Side-chain changes in an antibody Fv against cysteine proteinase inhibitor 8

The target was cysteine proteinase inhibitor 8 from Striga asiatica.

Target sequence, whose residues carry no prefix: MSCCGSSSSCSVGSSGRVPWKPILKPRDSKVVGFGKFAASEYSKTMASNNEYLDFKSVTQGATRQVGSRLYVWIEIRARDLGHGGSTDRWRMDLYEEGGEKYLTSATKINN

Starting Fv, with heavy (H:) and light (L:) chains each numbered sequentially: VH: QVQLVQSGGGVVQPGRSLKLSCLASGYSVGLHYMNWVKQRPGRGLEWIGRIHFGIDDTHYNQDFKDRFTISRDKSKNTLYLQMNSLRPEDTAVYYCARVGLFGLEDWGQGTLVTVSS VL: DIQMTQSPSTLSASVGDRVTITCKASENIYNQLSWYQQKPGKAPKLLIYGASKLQTGVPSRFSGSGSGTDFTLTISSLQPDDFATYYCGQYDFESTTFGQGTKVEVK

Computed backbone of the complex, before any changes:
Amino acid sequence: MSCCGSSSSCSVGSSGRVPWKPILKPRDSKVVGFGKFAASEYSKTMASNNEYLDFKSVTQGATRQVGSRLYVWIEIRARDLGHGGSTDRWRMDLYEEGGEKYLTSATKINN
Amino acid sequence: QVQLVQSGGGVVQPGRSLKLSCLASGYSVGLHYMNWVKQRPGRGLEWIGRIHFGIDDTHYNQDFKDRFTISRDKSKNTLYLQMNSLRPEDTAVYYCARVGLFGLEDWGQGTLVTVSS
Amino acid sequence: DIQMTQSPSTLSASVGDRVTITCKASENIYNQLSWYQQKPGKAPKLLIYGASKLQTGVPSRFSGSGSGTDFTLTISSLQPDDFATYYCGQYDFESTTFGQGTKVEVK
């Protein structure tokens, strides 16, 4: 962008998206609620594969409000009750809109 | 593992339509966004859009939204790209790709579309 | 829209050289950046995700660094198999944006 410091009509429309806001309080009840939702939705979707996540905590994440939709990504610790019971880190992507939550991605983080 | 097998390409005349397919297997298809990416000969990668396979949540690059439609068939684990009113500049290889951790982790083999008279 | 500016566009190198490719985002994208390798006639292949994490099967001579807006892909000792085009790419729920690519070719 060549518009730094200008007060004239500068084309910033392509860079006007809302930035991600880091989650500063991962133990906050709303943030924990996102983690519990993600683990529960994963488990319901993956029940046919005997995969059940027992939510432990949120370790980090960020949110981004775009219009009526709140996008959330979080890293959670969760125990896989169906396969050996190890606690692993998971990246969970979701959004909230109209009071409803939707899990959009769930990936175990490999080392 | 993960396999993304593409089909549906070919040579078509300008103004015609074409529907590309991408068959997905080897992962929890209903838990991921799937993408289409365009690459013109000798050019870079251009993102077309994505759809979440389990939720009807679709996002487009505005340059393609007028003529291209992304859809999926959950019963067939198949992603589609409907391309309408094709132009010579739509001549490209088209890839489907699965989003993973911060990126497009798995890619199909690509489908060549040639738009010429 | 996030814009990704990659440099250089073309890079001539010899086997054994240290190669550095840079990618700059138009705004803070934290660590939401990946690097891809593409050889002629092949689909792109993910090399690095989360700015610095090596994808399974990627040789350790590849490394990624950076956060925020400035990112670097480094090949510590170029091998014959590494002559290819490299792309950076940013993921967001609403969009994905690629850099224009860097062709690494034989000097």

All structures and changes in binding were computed predictions, not measurements.

The first trial made the changes H:L31K/L:E27I, and due to them the predicted interaction was severely undermined. H:L31 had rested against target Y42, T45 and M46, and L:E27 had formed a salt bridge with R17. The variant could not be placed reliably, so either a charge on a largely nonpolar patch or the lost ion pair might have been responsible. The starting design remained the template, the best design so far.

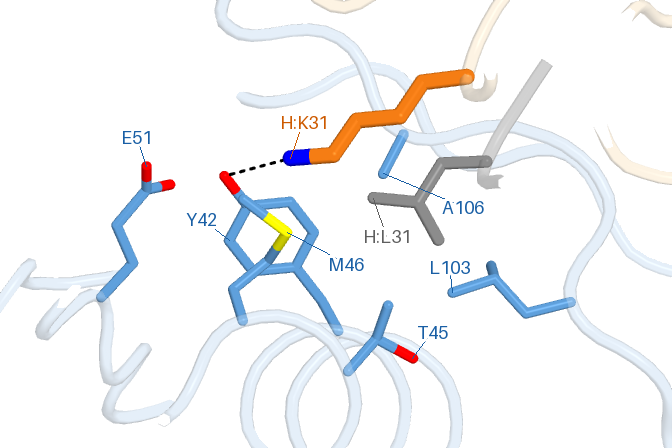
H:L31K near target Y42, T45 and M46, with the old side chain gray, the new one orange and target residues blue. The close-ups each come from a single predicted structure, whose polar contacts are dashed; the description keeps to bonds found in a majority of the models.

In predicted binding, the H:L101A/L:Y30F variant was improved, and it became the template. The smaller H:A101 gave up I109 but kept R91 and T107, and its backbone gained a hydrogen bond to T107. Lacking the hydroxyl, L:F30 lost a hydrogen bond to the W20 backbone, yet added A62 and W73 to its contacts with W20 and P22. A closer fit at either site could explain the gain.

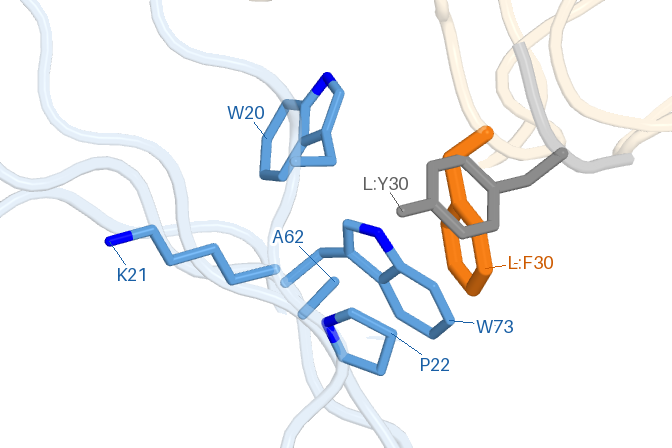
L:Y30F among target W20, P22, A62 and W73.

Following H:Y33F/L:D92E, the modelled complex was far less stable, and no dependable arrangement emerged. H:Y33 had lain against T104, while L:D92 had paired with both R17 and R64. Although both changes were conservative, the missing hydroxyl or the longer reach of the carboxylate may have upset a precise geometry.

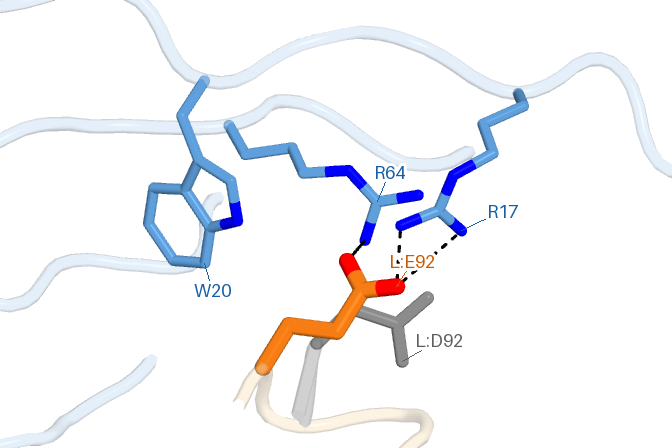
L:D92E beside target R17, W20 and R64.

With H:S28R/L:F30W/L:Y49I/L:Y91L installed, the Fv was predicted to be a much inferior binder. In the template, H:S28 touched M46 and L:F30 occupied the W20 patch, whereas L:Y49 and L:Y91 only grazed I109 and D93. The bulkier arginine or tryptophan might have crowded its site, but without a trustworthy structure the cause stayed open.

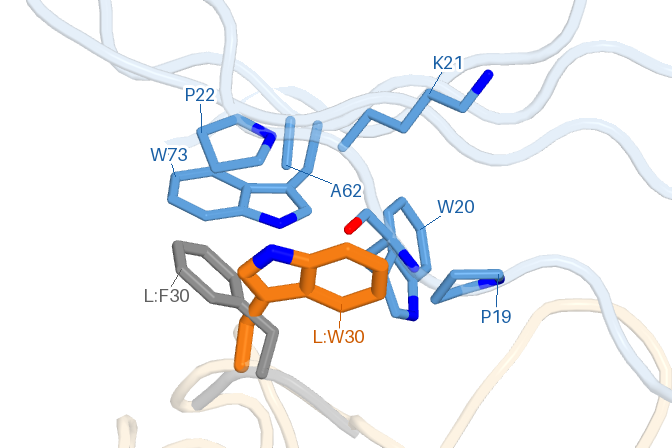
L:F30W laid onto the earlier design's pose, near target W20, P22, A62 and W73.

If H:H52N/H:A101V/L:F30I/L:F93I were tested, it would be expected to finish far behind the template. H:N52 kept the hydrogen bond to the T104 backbone but not the packing, and H:V101 reached I109 while losing its backbone bond to T107. L:I30 exchanged A62 and W73 for K21, and L:I93 lost D93. Replacing flat rings with smaller side chains plausibly cost more than new hydrogen bonds elsewhere, to S105 and W20, repaid.

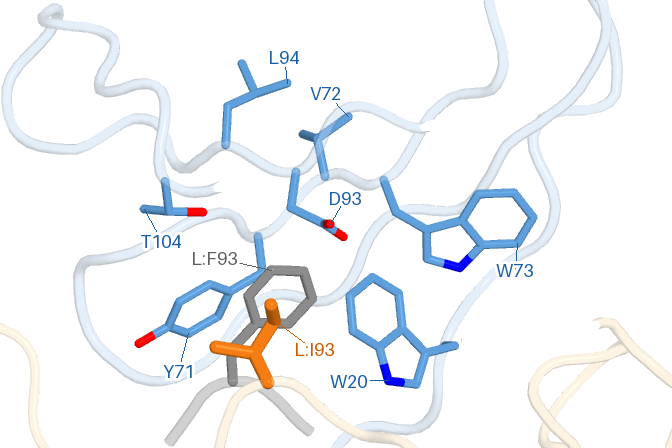
L:F93I among target W20, Y71, W73 and D93.

The next trial set H:I55L/H:G100L/H:E105F/L:K53N against the template: the variant was computed to bind tighter and replaced it. H:L100 settled against T107, which glycine had hardly reached, and L:F93 picked up W73. H:L55 kept Y102 but lost Y95, L:N53 merely brushed I109, and H:F105 made no lasting contact. The added packing was a reasonable explanation, though no change was isolated.

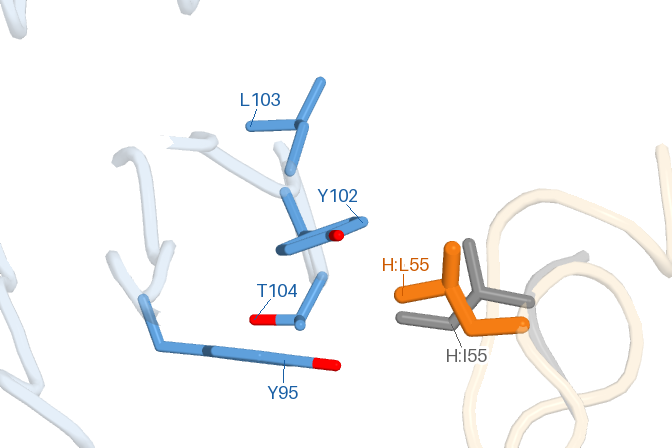
H:I55L beside target Y95 and Y102.

Due to H:L31F/L:F30R, the modelled interaction was undermined. H:F31 retained Y42 and T45 but traded M46 for L103 and A106. L:R30 held only W20, releasing P22 and W73, which suggested that a flexible, charged side chain covered these rings less well than phenylalanine.

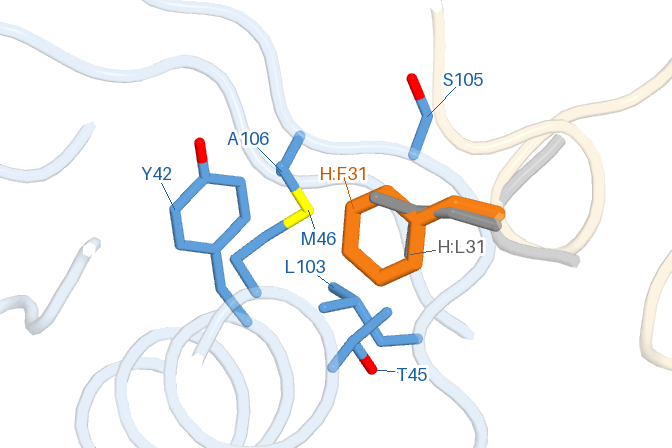
H:L31F among target Y42, T45, M46, L103 and A106.

For the L:D92Y/L:F93L variant, predicted binding was impaired. L:Y92 lay against W20 and hydrogen-bonded to it, but the salt bridges from this position to R17 and R64 were gone. L:L93 left W20, Y71, W73 and D93 for those same arginines. A new salt bridge from L:E94 to R64 apparently did not compensate for the rearrangement.

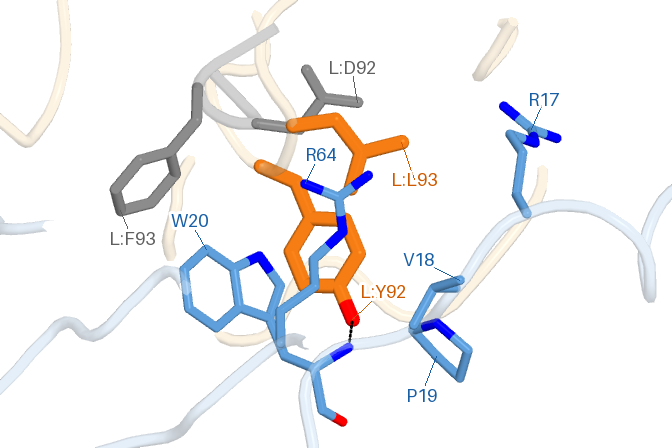
L:D92Y/L:F93L near target R17, W20 and R64, with the old binder laid onto the new pose.

Following H:L55I/L:E27L/L:Y49G/L:E94S, the complex was predicted to be less stable. H:I55 regained Y95, and L:L27 leaned on R17. However, L:G49 lost a hydrogen bond to N110, and the short L:S94 gave up the glutamate's hydrogen bond to Y71 and its packing with V66 and Y71. L:F93 also slipped from W73, and together the losses seemed to outweigh the gains.

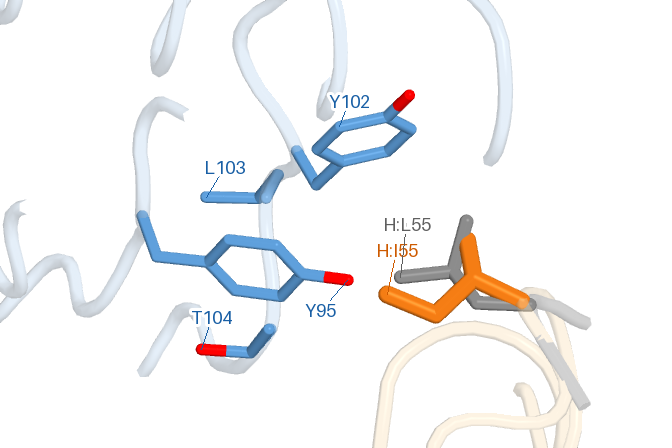
H:L55I beside target Y95 and Y102.

With H:D57S/L:Y91W installed, the Fv was modelled as an inferior binder. L:W91 made fuller contact with D93, and L:Q32 gained a hydrogen bond to R91, but neutral H:S57 could not replace the salt bridge to R69. That loss was a likely cost, although a large ring beside the acidic D93 might also have been unfavorable.

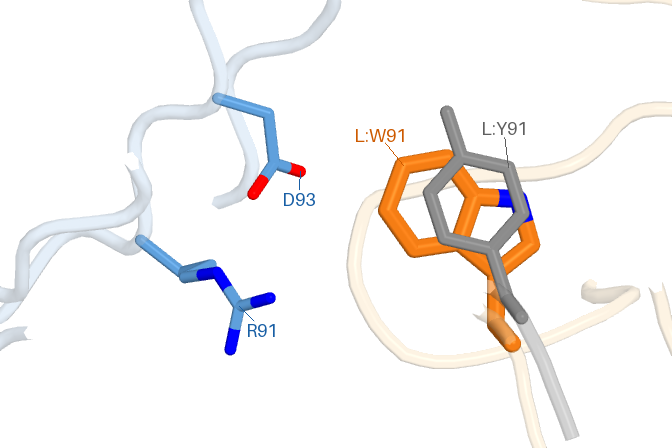
L:Y91W near target R91 and D93.

If H:V99D/L:Q32S were tested, it should by prediction come out ahead of the template, and it was carried forward. L:Q32 had only skimmed W20, W73 and R91, whereas the shorter L:S32 hydrogen-bonded to R91. Hydrogen bonds also appeared from L:N31 to E75 and from L:D92 to W20, along with a salt bridge from L:E94 to R64. Serine may have let the light-chain loops seat better, though H:D99, without a steady contact of its own, could have acted indirectly.

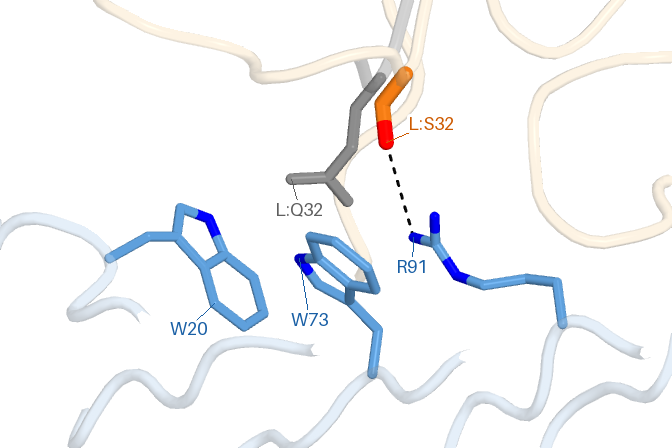
L:Q32S beside target W20, W73 and R91.

When H:L31K/H:M34L was compared with the template, the two were predicted to bind about equally, and the template was kept. H:K31 retained T45 but lost Y42 and M46, and H:L34 had no regular target partner. The bond from L:S32 to R91 vanished, while H:F105 reached T107 and L:Y49 bonded to the K108 backbone. This tolerance of lysine cast suspicion on L:E27I in the first trial, although the backgrounds differed.

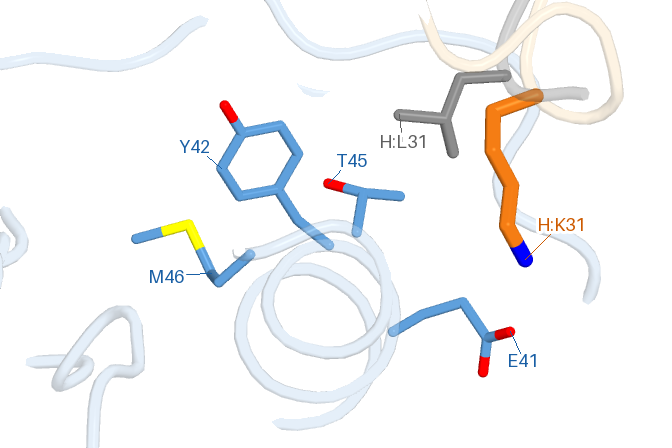
H:L31K near target E41, Y42, T45 and M46.

Due to H:Y33K/L:E94Y, the computed interaction was weakened. H:K33 scarcely met T104, where the ring had rested, and L:Y94 replaced the salt bridge to R64 with a hydrogen bond and packing. H:A101 lost its backbone bonds to S105 and T107, although H:L100 gained one to T107. Either the missing ring or the missing charge could have been the cause.

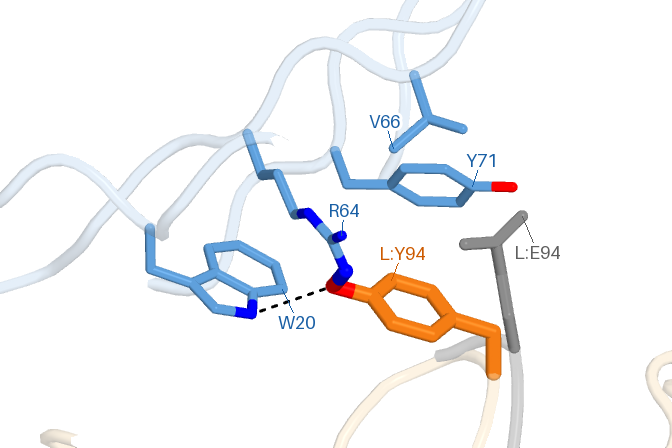
L:E94Y among target R64, V66 and Y71.

The H:L31Y/H:Y33H/L:F93K/L:E94W variant was greatly impaired in predicted binding, and its position on the target was uncertain. L:F93 had nestled among W20, Y71, V72, W73, D93 and L94, a mostly nonpolar site that lysine would probably suit poorly. The trial also removed the charge of L:E94 and altered the residues facing the Y42 helix and T104, so the blame could not be apportioned.

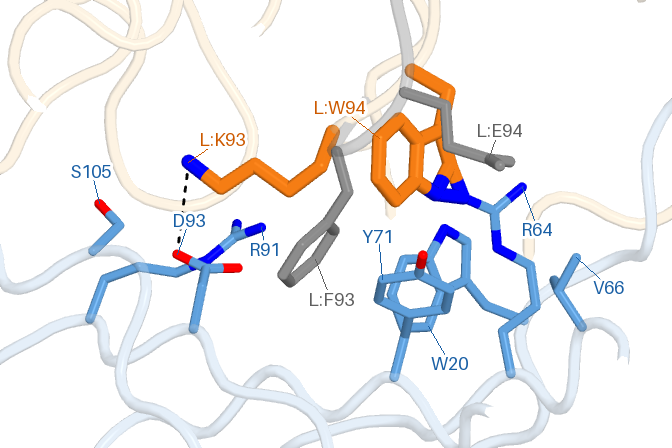
L:F93K/L:E94W near target W20, R64, Y71 and D93.

Following L:N31G/L:E94I, the modelled complex was less stable. L:G31 had no side chain to bond with E75, and L:I94 kept Y71 but could not form an ion pair with R64. The backbone bond to T107 shifted from H:A101 to H:L100. Nonpolar contact alone seemed a poor substitute for the lost polar pairs.

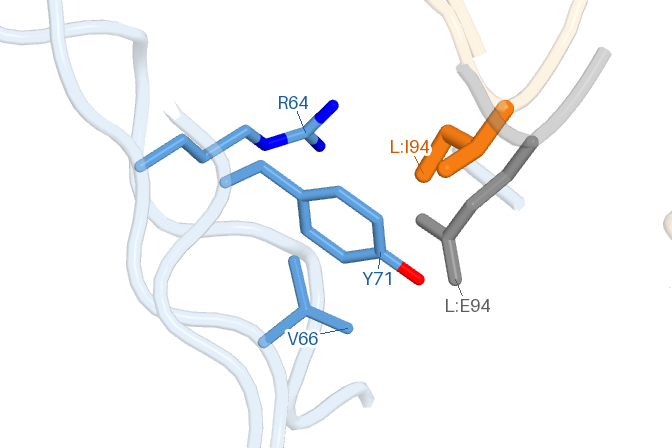
L:E94I beside target R64, V66 and Y71.

With H:S28R/H:D57W/H:L100Y/L:E27K installed, the Fv was expected to be a far poorer binder, and no credible complex was found. The changes removed the acids paired with R69 and R17, enlarged the residue against T107 and put arginine near T45 and M46. Repulsion between L:K27 and R17 may have compounded the lost salt bridges.

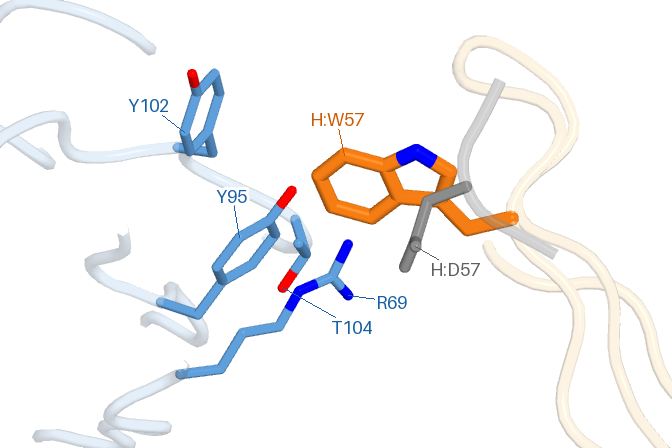
H:D57W near target R69, Y95 and Y102.

The best design therefore carried H:I55L/H:V99D/H:G100L/H:L101A/H:E105F and L:Y30F/L:Q32S/L:K53N. It was predicted to bind far better than the starting Fv, with a confidently modelled interface.

Final sequence: VH: QVQLVQSGGGVVQPGRSLKLSCLASGYSVGLHYMNWVKQRPGRGLEWIGRIHFGLDDTHYNQDFKDRFTISRDKSKNTLYLQMNSLRPEDTAVYYCARDLAFGLFDWGQGTLVTVSS VL: DIQMTQSPSTLSASVGDRVTITCKASENIFNSLSWYQQKPGKAPKLLIYGASNLQTGVPSRFSGSGSGTDFTLTISSLQPDDFATYYCGQYDFESTTFGQGTKVEVK

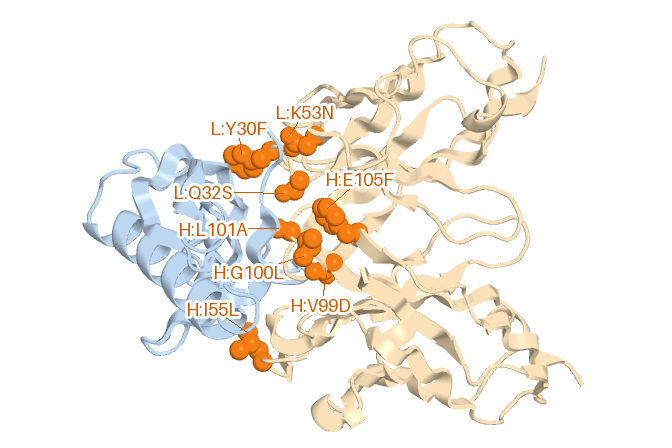
The whole final complex, with the target pale blue, the binder pale orange and side chains that differ from the start as orange spheres.

The predictions favored phenylalanines at L:F30 and L:F93 against the target's W20 and W73, together with acids facing its arginines: L:E27 at R17, L:D92 at R17 and R64, L:E94 at R64, and H:D57 at R69. Small polar residues, L:N31 and L:S32, suited E75 and R91. Along the strand from Y102 to T107, the preferred arrangement combined leucines at H:L55 and H:L100, rings at H:Y33 and H:H52, and a small H:A101 whose backbone bonded to the strand. H:L31 covered the helix but appeared more tolerant. Since changes always came in groups, these preferences remained inferences. The predictions argued against removing or reversing the acidic charges, against trading the light-chain phenylalanines for aliphatic or charged residues, and against assuming that a conservative change was harmless.